# A helical minibinder against a Bradyrhizobium DUF1931 family protein

The starting design is a 63-residue minibinder with three helices, the first two of which lie against a mostly helical surface of the target, a DUF1931 family protein from Bradyrhizobium. All structures and effects on binding described here are computed, not measured.

Target sequence: MIAAVQSNQPLTSHVMSVARFERFFRIVASLDVDKQDLKRYSDFVNQKLYDLLLRAQAAAKANGRVLLEPFDLPITKGLQECIHEFERLDEEIELRPILDRLATRPPLDLAYGEDIETRLPDIAGGLSVALAHTFNIIDPGLKNPSSEHWRKCFRIFDLLLQLRERQSSQTSRRLS

Starting design: MSERRKEIRERIREAIEAMREVVPDLDESDPEPAEILIKIARLFFGLDHDEVMDIARELLEER

The predicted pose of the binder on its target:
């Protein structure tokens, strides 16, 4: 008998996502991001995760493995610190469930190991912390990031997270 | 070890080039671009201030 003419859950979830997204940037970096920035943010998270996963895939292949594992990801020491910062902040902000939805699993040649799948929201959180700090570094006192600020941040991340292939994982075969 | 340092040095070189796009048109020897570089390098590589300044100085002097 139940005619499930319920309210649209995607709309309700979107409103909660926008609020937590805005709270995150306000707490981390005193930034007033708005709804139009959500797409830029989603594109950022997915693009940078995909870039890291491509590097992880290259590392796994170079070592003859068929599953992606967390240790394949080229996480810099600075990004690890941002991941830790995110974990502390998330106890109050609860952004992780939103990042789990945003951090899609792009198709790759190799299968995802179970441990790397559970790490993806944490890594997206760390990238988000690093992004928020990068806004403040390039423009101290910034309140409302422009499209140009987003472009600059994308460029900095492309250059500094070693997301371009620079060197194969040949060093892992160092002599004994 | 020297391989890892070479990778970090290369990334800092690209950071200097990127920072010229981001903090562009300072027309003088302003310490502000150097401070921005230091903060970015610490954020991404976890390096201390002296390490970043040493590597940045070496890269700038090569030019």
């Amino acid at each position: 008998m139940i005619a499930a003419v319920q309210s649209n859950q995607p709309l309700t979830s979107h409103v909660m996502s926008v609020a937590r997204f805005e709270r995150f940037f306000r707490i981390v970096a005193s930034l007033d991001v708005d709804k139009q920035d959500l797409k830029r943010y989603s594109d950022f998270v997915n693009q940078k995760l995909y870039d890291l996963l491509l590097r992880a895939q290259a590392a796994a292949k170079a070592n003859g493995r068929v599953l992606l594992e967390p240790f394949d990801l080229p996480i810099t020491k600075g990004l690890q610190e941002c991941i830790h910062e995110f974990e502390r902040l998330d106890e109050e902000i609860e952004l992780r469930p939103i990042l789990d939805r945003l951090a899609t699993r792009p198709p790759l040649d190799l299968a995802y190991g179970e441990d790397i799948e559970t790490r993806l929201p944490d890594i997206a959180g760390g990238l988000s912390v690093a992004l928020a700090h990068t806004f403040n570094i390039i423009d101290p006192g910034l309140k409302n990031p422009s499209s140009e600020h987003w472009r600059k941040c994308f460029r900095i991340f492309d250059l500094l997270l070693q997301l371009r292939e620079r060197q194969s994982s040949q060093t892992s075969r160092r002599l004994s | 070890m020297s391989e890892r340092r070479k990778e970090i040095r290369e990334r800092i070189r690209e950071a200097i080039e990127a920072m010229r796009e981001v903090v562009p048109d300072l027309d003088e020897s302003d310490p502000e671009p150097a401070e921005i570089l230091i903060k970015i390098a610490r954020l991404f590589f976890g390096l201390d201030h002296d390490e970043v300044m040493d590597i940045a100085r070496e890269l700038l002097e090569e030019r």

From the binder's first helix, Ala15 meets the target's Leu160, Val22 rests against its Ile138, Lys152 and Ile156, and Glu21 forms a salt bridge with its Arg155. From the second, Lys39 and Ile40 cover the target's Ile137, with Leu43, Phe44 and Phe45 against neighbouring, largely hydrophobic surface. Each new design edits the working design, the best binder so far.

## The end of the second helix and its neighbours

The first design changes phenylalanine 44 to arginine and leucine 47 to methionine. Phe44 nestles among the target's Ile156, Phe157, Leu160 and Leu161, with a backbone hydrogen bond to its Thr76; Leu47 has no regular partner. The predicted effect on binding is strongly unfavorable, and the binder cannot be placed reliably. A charge in that greasy hollow is the likelier cause, though the edits are not separated.

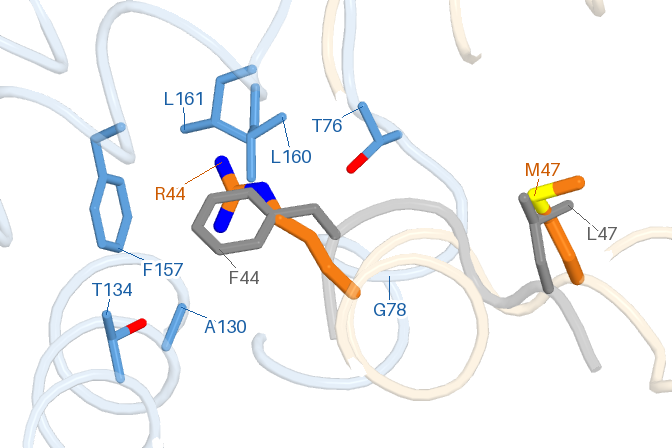
Phenylalanine 44 to arginine and leucine 47 to methionine, overlaid on the earlier pose near the target's Phe157 and Leu160, with old side chains gray, new ones orange and target residues blue. Only one of the repeated predictions is pictured each time, with dashes for its possible hydrogen bonds; the text counts only contacts that most of the models share.

Next come arginine 11 to asparagine and glycine 46 to isoleucine. Arg11 leans on the target's Gln162, close to its like-charged Arg166, while Gly46 grazes its Lys77 and Gly78. The pair is predicted to make the binder bind worse. Its position becomes uncertain, perhaps because a branched side chain crowds the loop at 46.

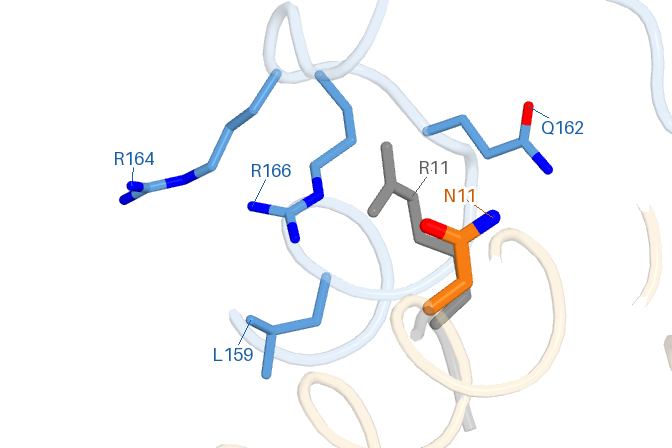
Arginine 11 to asparagine, overlaid on the earlier pose near the target's Gln162 and Arg166.

Glutamate 14 to aspartate is paired with leucine 43 to tyrosine. Glu14 brushes the target's Leu159, and Leu43 sits against its Ala130 and His133. The computed outlook for binding is negative. No dependable arrangement emerges; tyrosine may be too bulky for the leucine's seat.

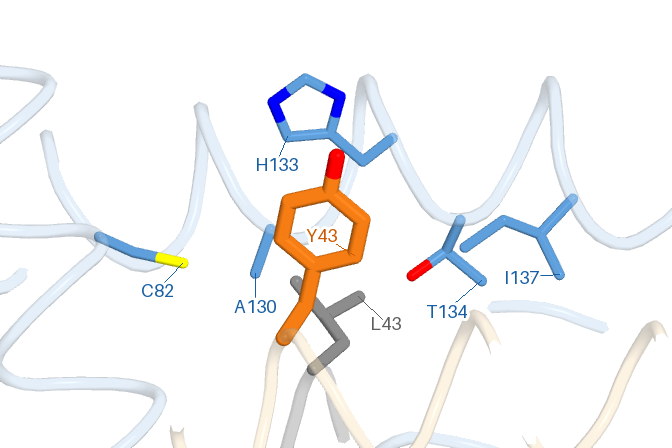
Leucine 43 to tyrosine, with the target's Ala130, His133 and Ile137.

Leucine 43 to aspartate and phenylalanine 44 to tryptophan alter those two adjacent hydrophobic contacts together. Were the binder to take them on, the expected result would be a loss of binding. The pose is again unresolved. Burying a carboxylate is costly, and the larger ring may not fit.

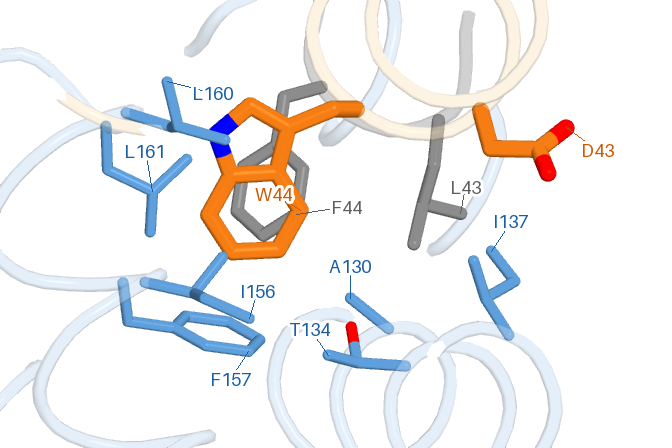
Leucine 43 to aspartate and phenylalanine 44 to tryptophan, overlaid on the earlier pose near the target's Thr134 and Phe157.

## Along the two contact helices

Arginine 13 to glutamate reverses a charge on the first helix, at a residue with no lasting target contact. The edit improves the modelled grip, and this becomes the working design. Glu13 has no steady partner either, so contacts do not explain the gain. A negative charge might be more comfortable in the vicinity of the target's Arg173.

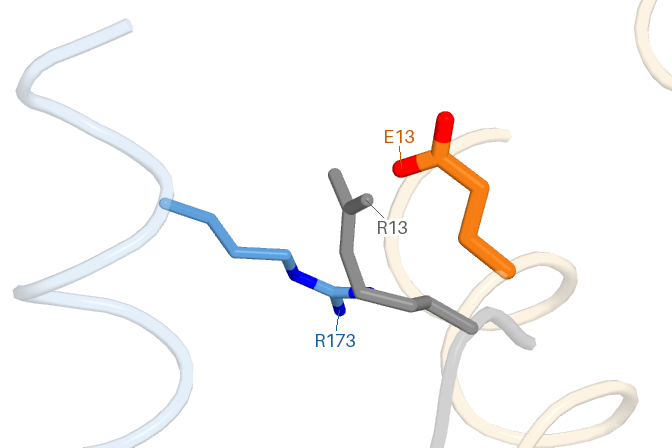
Arginine 13 to glutamate, with the target's Arg173.

Alanine 15 to leucine comes with isoleucine 36 to leucine. The old residues now only skim the target, at Leu160 and Ile137 respectively. This is a weaker predicted binder than the working design. Both leucines press more fully against those same partners, so extra contact need not mean a better fit.

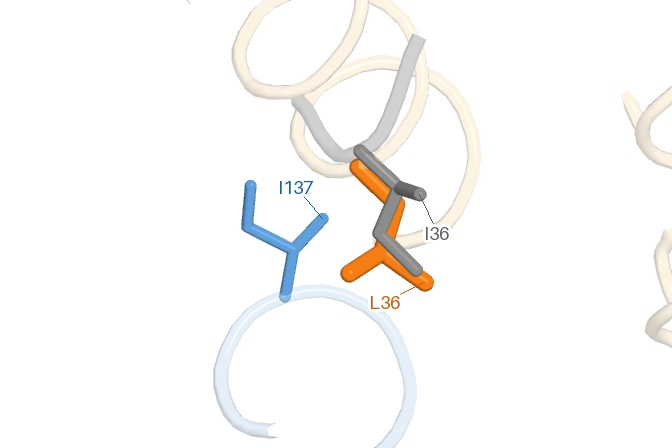
Isoleucine 36 to leucine, beside the target's Ile137.

The next edits are arginine 42 to leucine and glycine 46 to glutamate. Both old residues lightly touch the target's Gly78, and Gly46 also its Lys77. The computed effect is heavily unfavorable, leaving no trustworthy pose. The loop may need glycine's small size or backbone freedom, although the missing arginine could also matter.

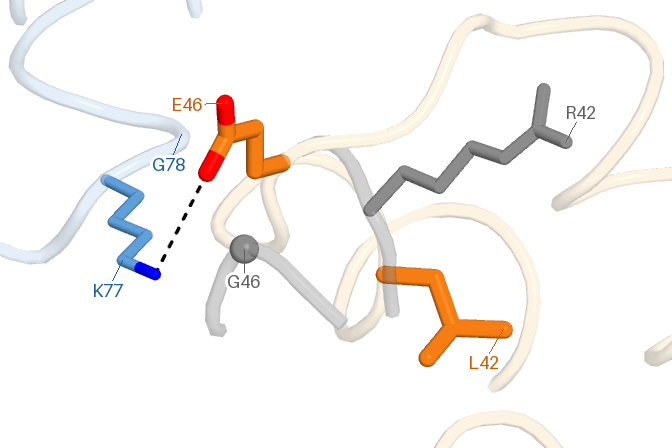
Arginine 42 to leucine and glycine 46 to glutamate, by the target's Lys77 and Gly78.

Glutamate 14 to arginine is combined with phenylalanine 45 to methionine. Glu14 here hydrogen-bonds to the target's Gln162, and Phe45 lies on its Leu160. The binder is expected to bind worse. Arg14 makes only glancing contact with the target's Leu160 and Glu165, while Met45 leaves Leu160 and just reaches the target's Thr76. Losing the ring's hydrophobic cover is a plausible cost.

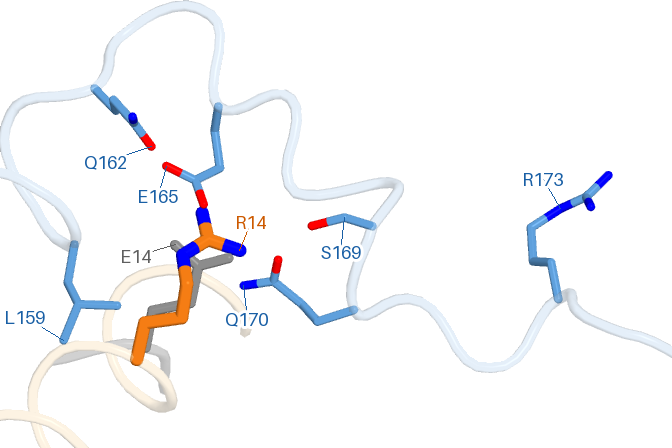
Glutamate 14 to arginine, near the target's Leu159, Gln162 and Glu165.

Another design makes alanine 15 to glycine and leucine 43 to phenylalanine. Ala15 is at the edge of the target's Leu160; Leu43 fits against its Ala130, His133, Thr134 and Ile137. The predicted outlook is very poor, with no settled placement. Glycine can destabilize a helix, and a rigid ring may suit this seat badly despite being hydrophobic.

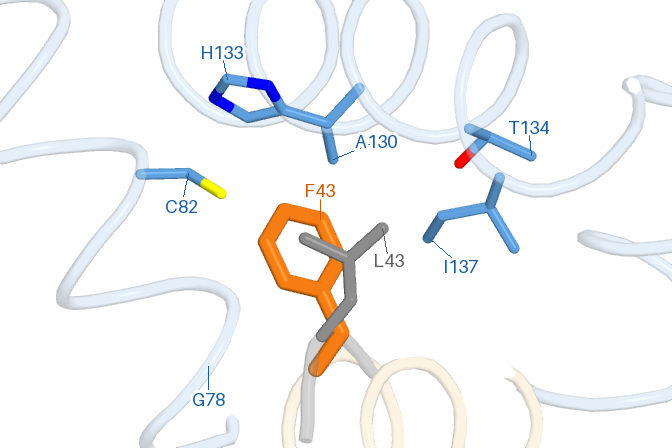
Leucine 43 to phenylalanine, among the target's Ala130, His133, Thr134 and Ile137.

Glutamate 14 to arginine returns with isoleucine 36 to alanine, replacing the hydrogen bond to the target's Gln162 and a slight touch on its Ile137. Taking these on is predicted to improve binding, and both are carried forward. Arg14 now hydrogen-bonds to the backbone of the target's Leu159 and Leu160, while Ala36 still skims Ile137. Arginine is well suited to capping carbonyls exposed at a helix end. It made no such bonds alongside Met45, however, so any benefit seems to depend on context.

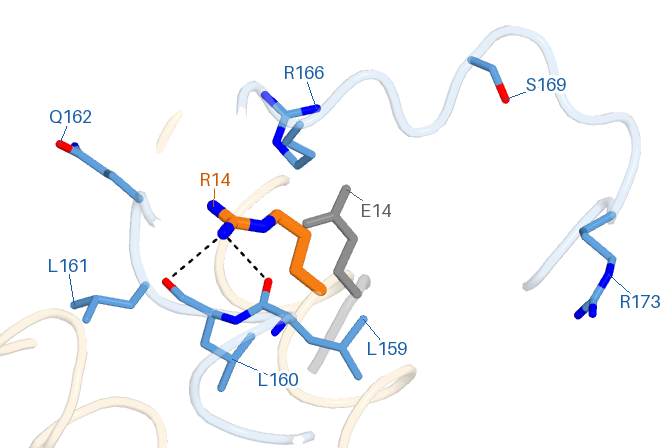
Glutamate 14 to arginine, with the target's Leu159, Leu160 and Gln162.

## The third helix and the first helix's far end

Glutamate 61 to alanine affects a third-helix residue that does not engage the target. The modelled grip is essentially unchanged, and the edit is not kept. Alanine makes no contact either, as one would expect so far from the interface.

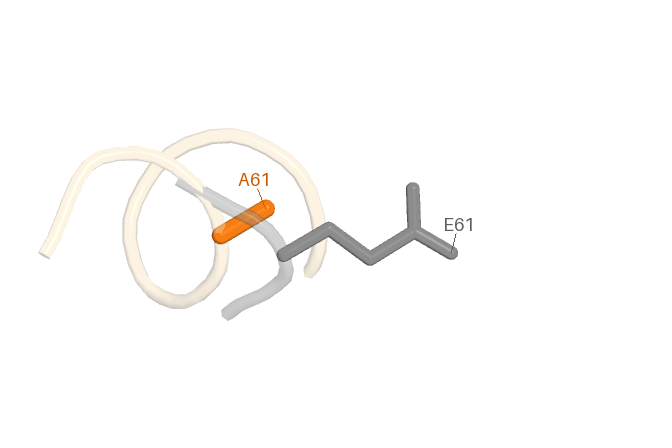
Glutamate 61 to alanine, with no target residue close enough to draw.

Then come alanine 18 to leucine and arginine 20 to valine. Ala18 tucks against the target's Leu159 and Leu160, whereas Arg20 has no consistent contact. The result is a much weaker predicted binder, without a reliable pose. Leucine may wedge the surfaces apart, and valine is also a poorer helix former than arginine.

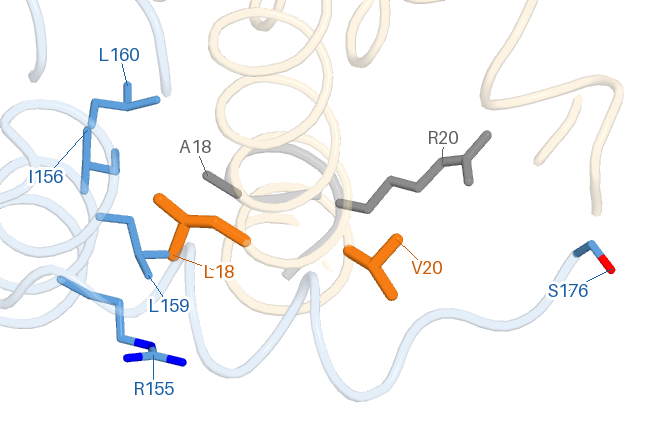
Alanine 18 to leucine and arginine 20 to valine, near the target's Ile156, Leu159 and Leu160.

Valine 23 to leucine is tried with proline 33 to glycine. Val23, in the loop after the first helix, contacts the target's Ile138; Pro33 stays clear of the target. The computed effect is favorable, and both edits join the working design. Leu23 keeps the Ile138 contact, the binder's Val22 loses it, and Gly33 makes none. Leucine's longer reach may suit this patch, but the contacts give no clear explanation.

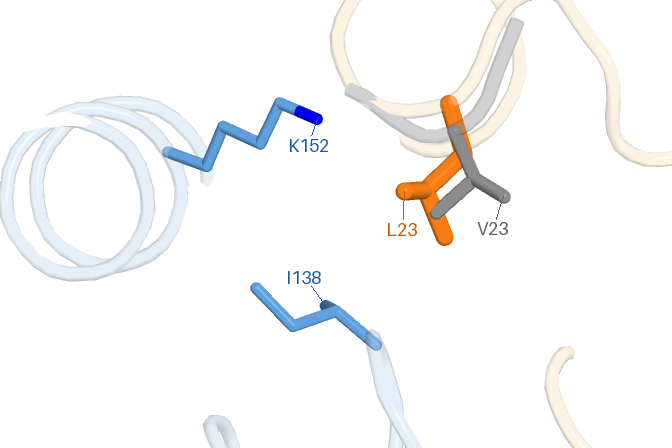
Valine 23 to leucine, beside the target's Ile138 and Lys152.

## The central contacts and the loop after the second helix

Alanine 18 to valine accompanies arginine 42 to leucine. Ala18 still meets the target's Leu159 and Leu160, and Arg42 now forms a salt bridge with its Glu81. The edits are predicted to weaken binding. Val18 adds the target's Ile156 and the binder's Leu23 gains Lys152, but Leu42 has no partner. The binder's Arg14 also loses its bond to Leu160, and its Leu43 loses Thr134. Both crowding and the broken salt bridge could contribute.

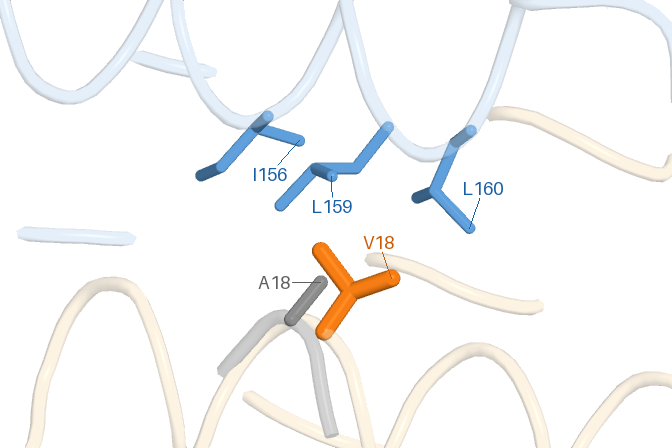
Alanine 18 to valine, against the target's Ile156, Leu159 and Leu160.

Alanine 18 to arginine and leucine 43 to tyrosine enlarge both the residue facing the target's Leu159 and Leu160 and the one facing its Ala130, His133 and Thr134. The expected outlook is sharply negative. The complex has no convincing geometry, consistent with limited room at either site.

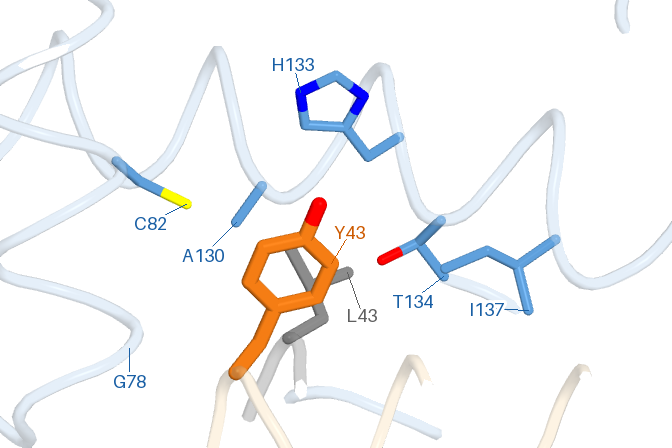
Leucine 43 to tyrosine, near the target's Ala130, His133 and Thr134.

Leucine 43 to lysine and phenylalanine 44 to tyrosine follow, with Leu43 in that same seat and Phe44 still in the hollow around the target's Phe157. Adopting them would bring a large predicted loss of binding. No pose is well supported. An amine and a hydroxyl both need polar partners, which this largely nonpolar surface probably cannot supply.

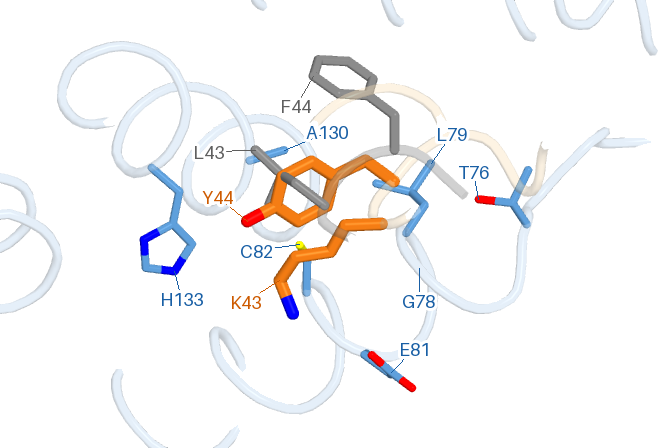
Leucine 43 to lysine and phenylalanine 44 to tyrosine, near the target's Thr76, Leu79 and His133.

Phenylalanine 45 to serine and glycine 46 to valine replace the ring on the target's Leu160 and the glycine beside its Lys77 and Gly78. The modelled grip loosens greatly. The binder shifts, leaving both new residues just brushing the target's Thr76, and Ser45 also its Lys77. The binder's Arg14 and Ala18 lose Leu160, and its Leu43 loses His133. Arg14 instead meets the target's Leu163, near its like-charged Arg166. The ring and the glycine may together help hold the binder in register.

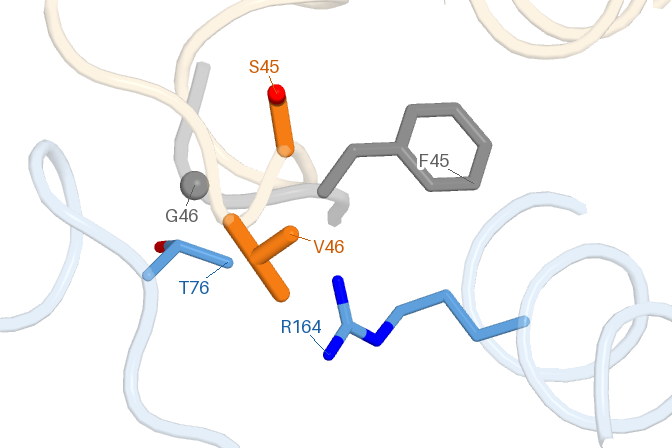
Phenylalanine 45 to serine and glycine 46 to valine, with the old binder overlaid on the new pose near the target's Thr76 and Arg164.

Aspartate 48 to proline and valine 52 to alanine change the loop and third helix, where neither old residue holds the target. This is a stronger predicted binder, and both edits are kept. The new residues make no steady contact, but the binder's Met19 gains the target's Ile138 and its Leu23 gains Lys152. The effect is presumably indirect, perhaps through a stiffer loop or adjusted helix packing.

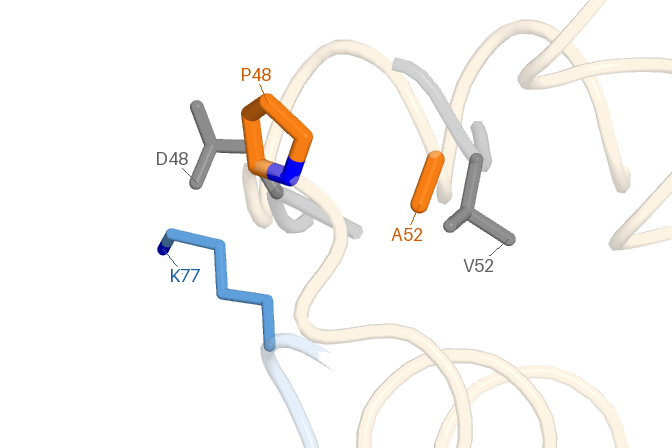
Aspartate 48 to proline and valine 52 to alanine, with the target's Lys77.

## The whole interface

That last design is the best overall, predicted to bind far better than the start and with a confidently modelled interface. It carries Glu13, Arg14, Leu23, Gly33, Ala36, Pro48 and Ala52.

Final design: MSERRKEIRERIERAIEAMREVLPDLDESDPEGAEALIKIARLFFGLPHDEAMDIARELLEER

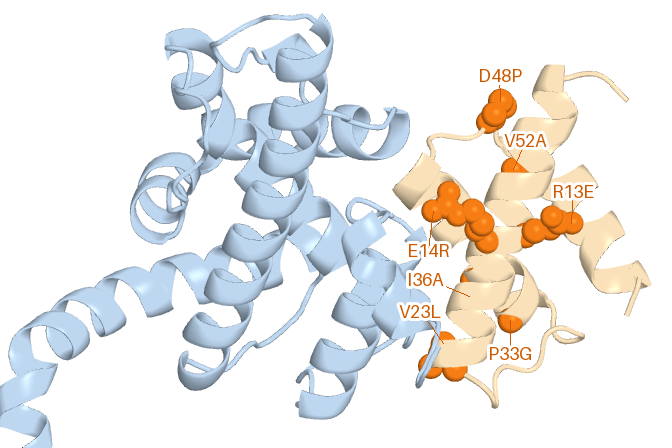
The final complex, with the target pale blue, the binder pale orange and side chains that differ from the start as orange spheres.

The predictions favor a preserved hydrophobic centre: binder Phe44 among the target's Ile156, Phe157, Leu160 and Leu161, Phe45 over its Leu160, and Leu43 against its Ala130, His133, Thr134 and Ile137. Binder Lys39 and Ile40 cover Ile137, while Met19, Val22 and Leu23 supply aliphatic contact around the target's Ile138, Lys152 and Ile156. At the rim, they favor Arg14 reaching the backbone of the target's Leu159 and Leu160, with Glu21 paired to its Arg155.

They argue against charged, polar or larger replacements at binder positions 43 and 44, anything bigger than alanine at 18, and giving up Arg42, Phe45 or Gly46. These cautions all come from paired edits, so individual blame remains uncertain. The predicted gains come from the rim and from residues off the interface, with the centre left intact.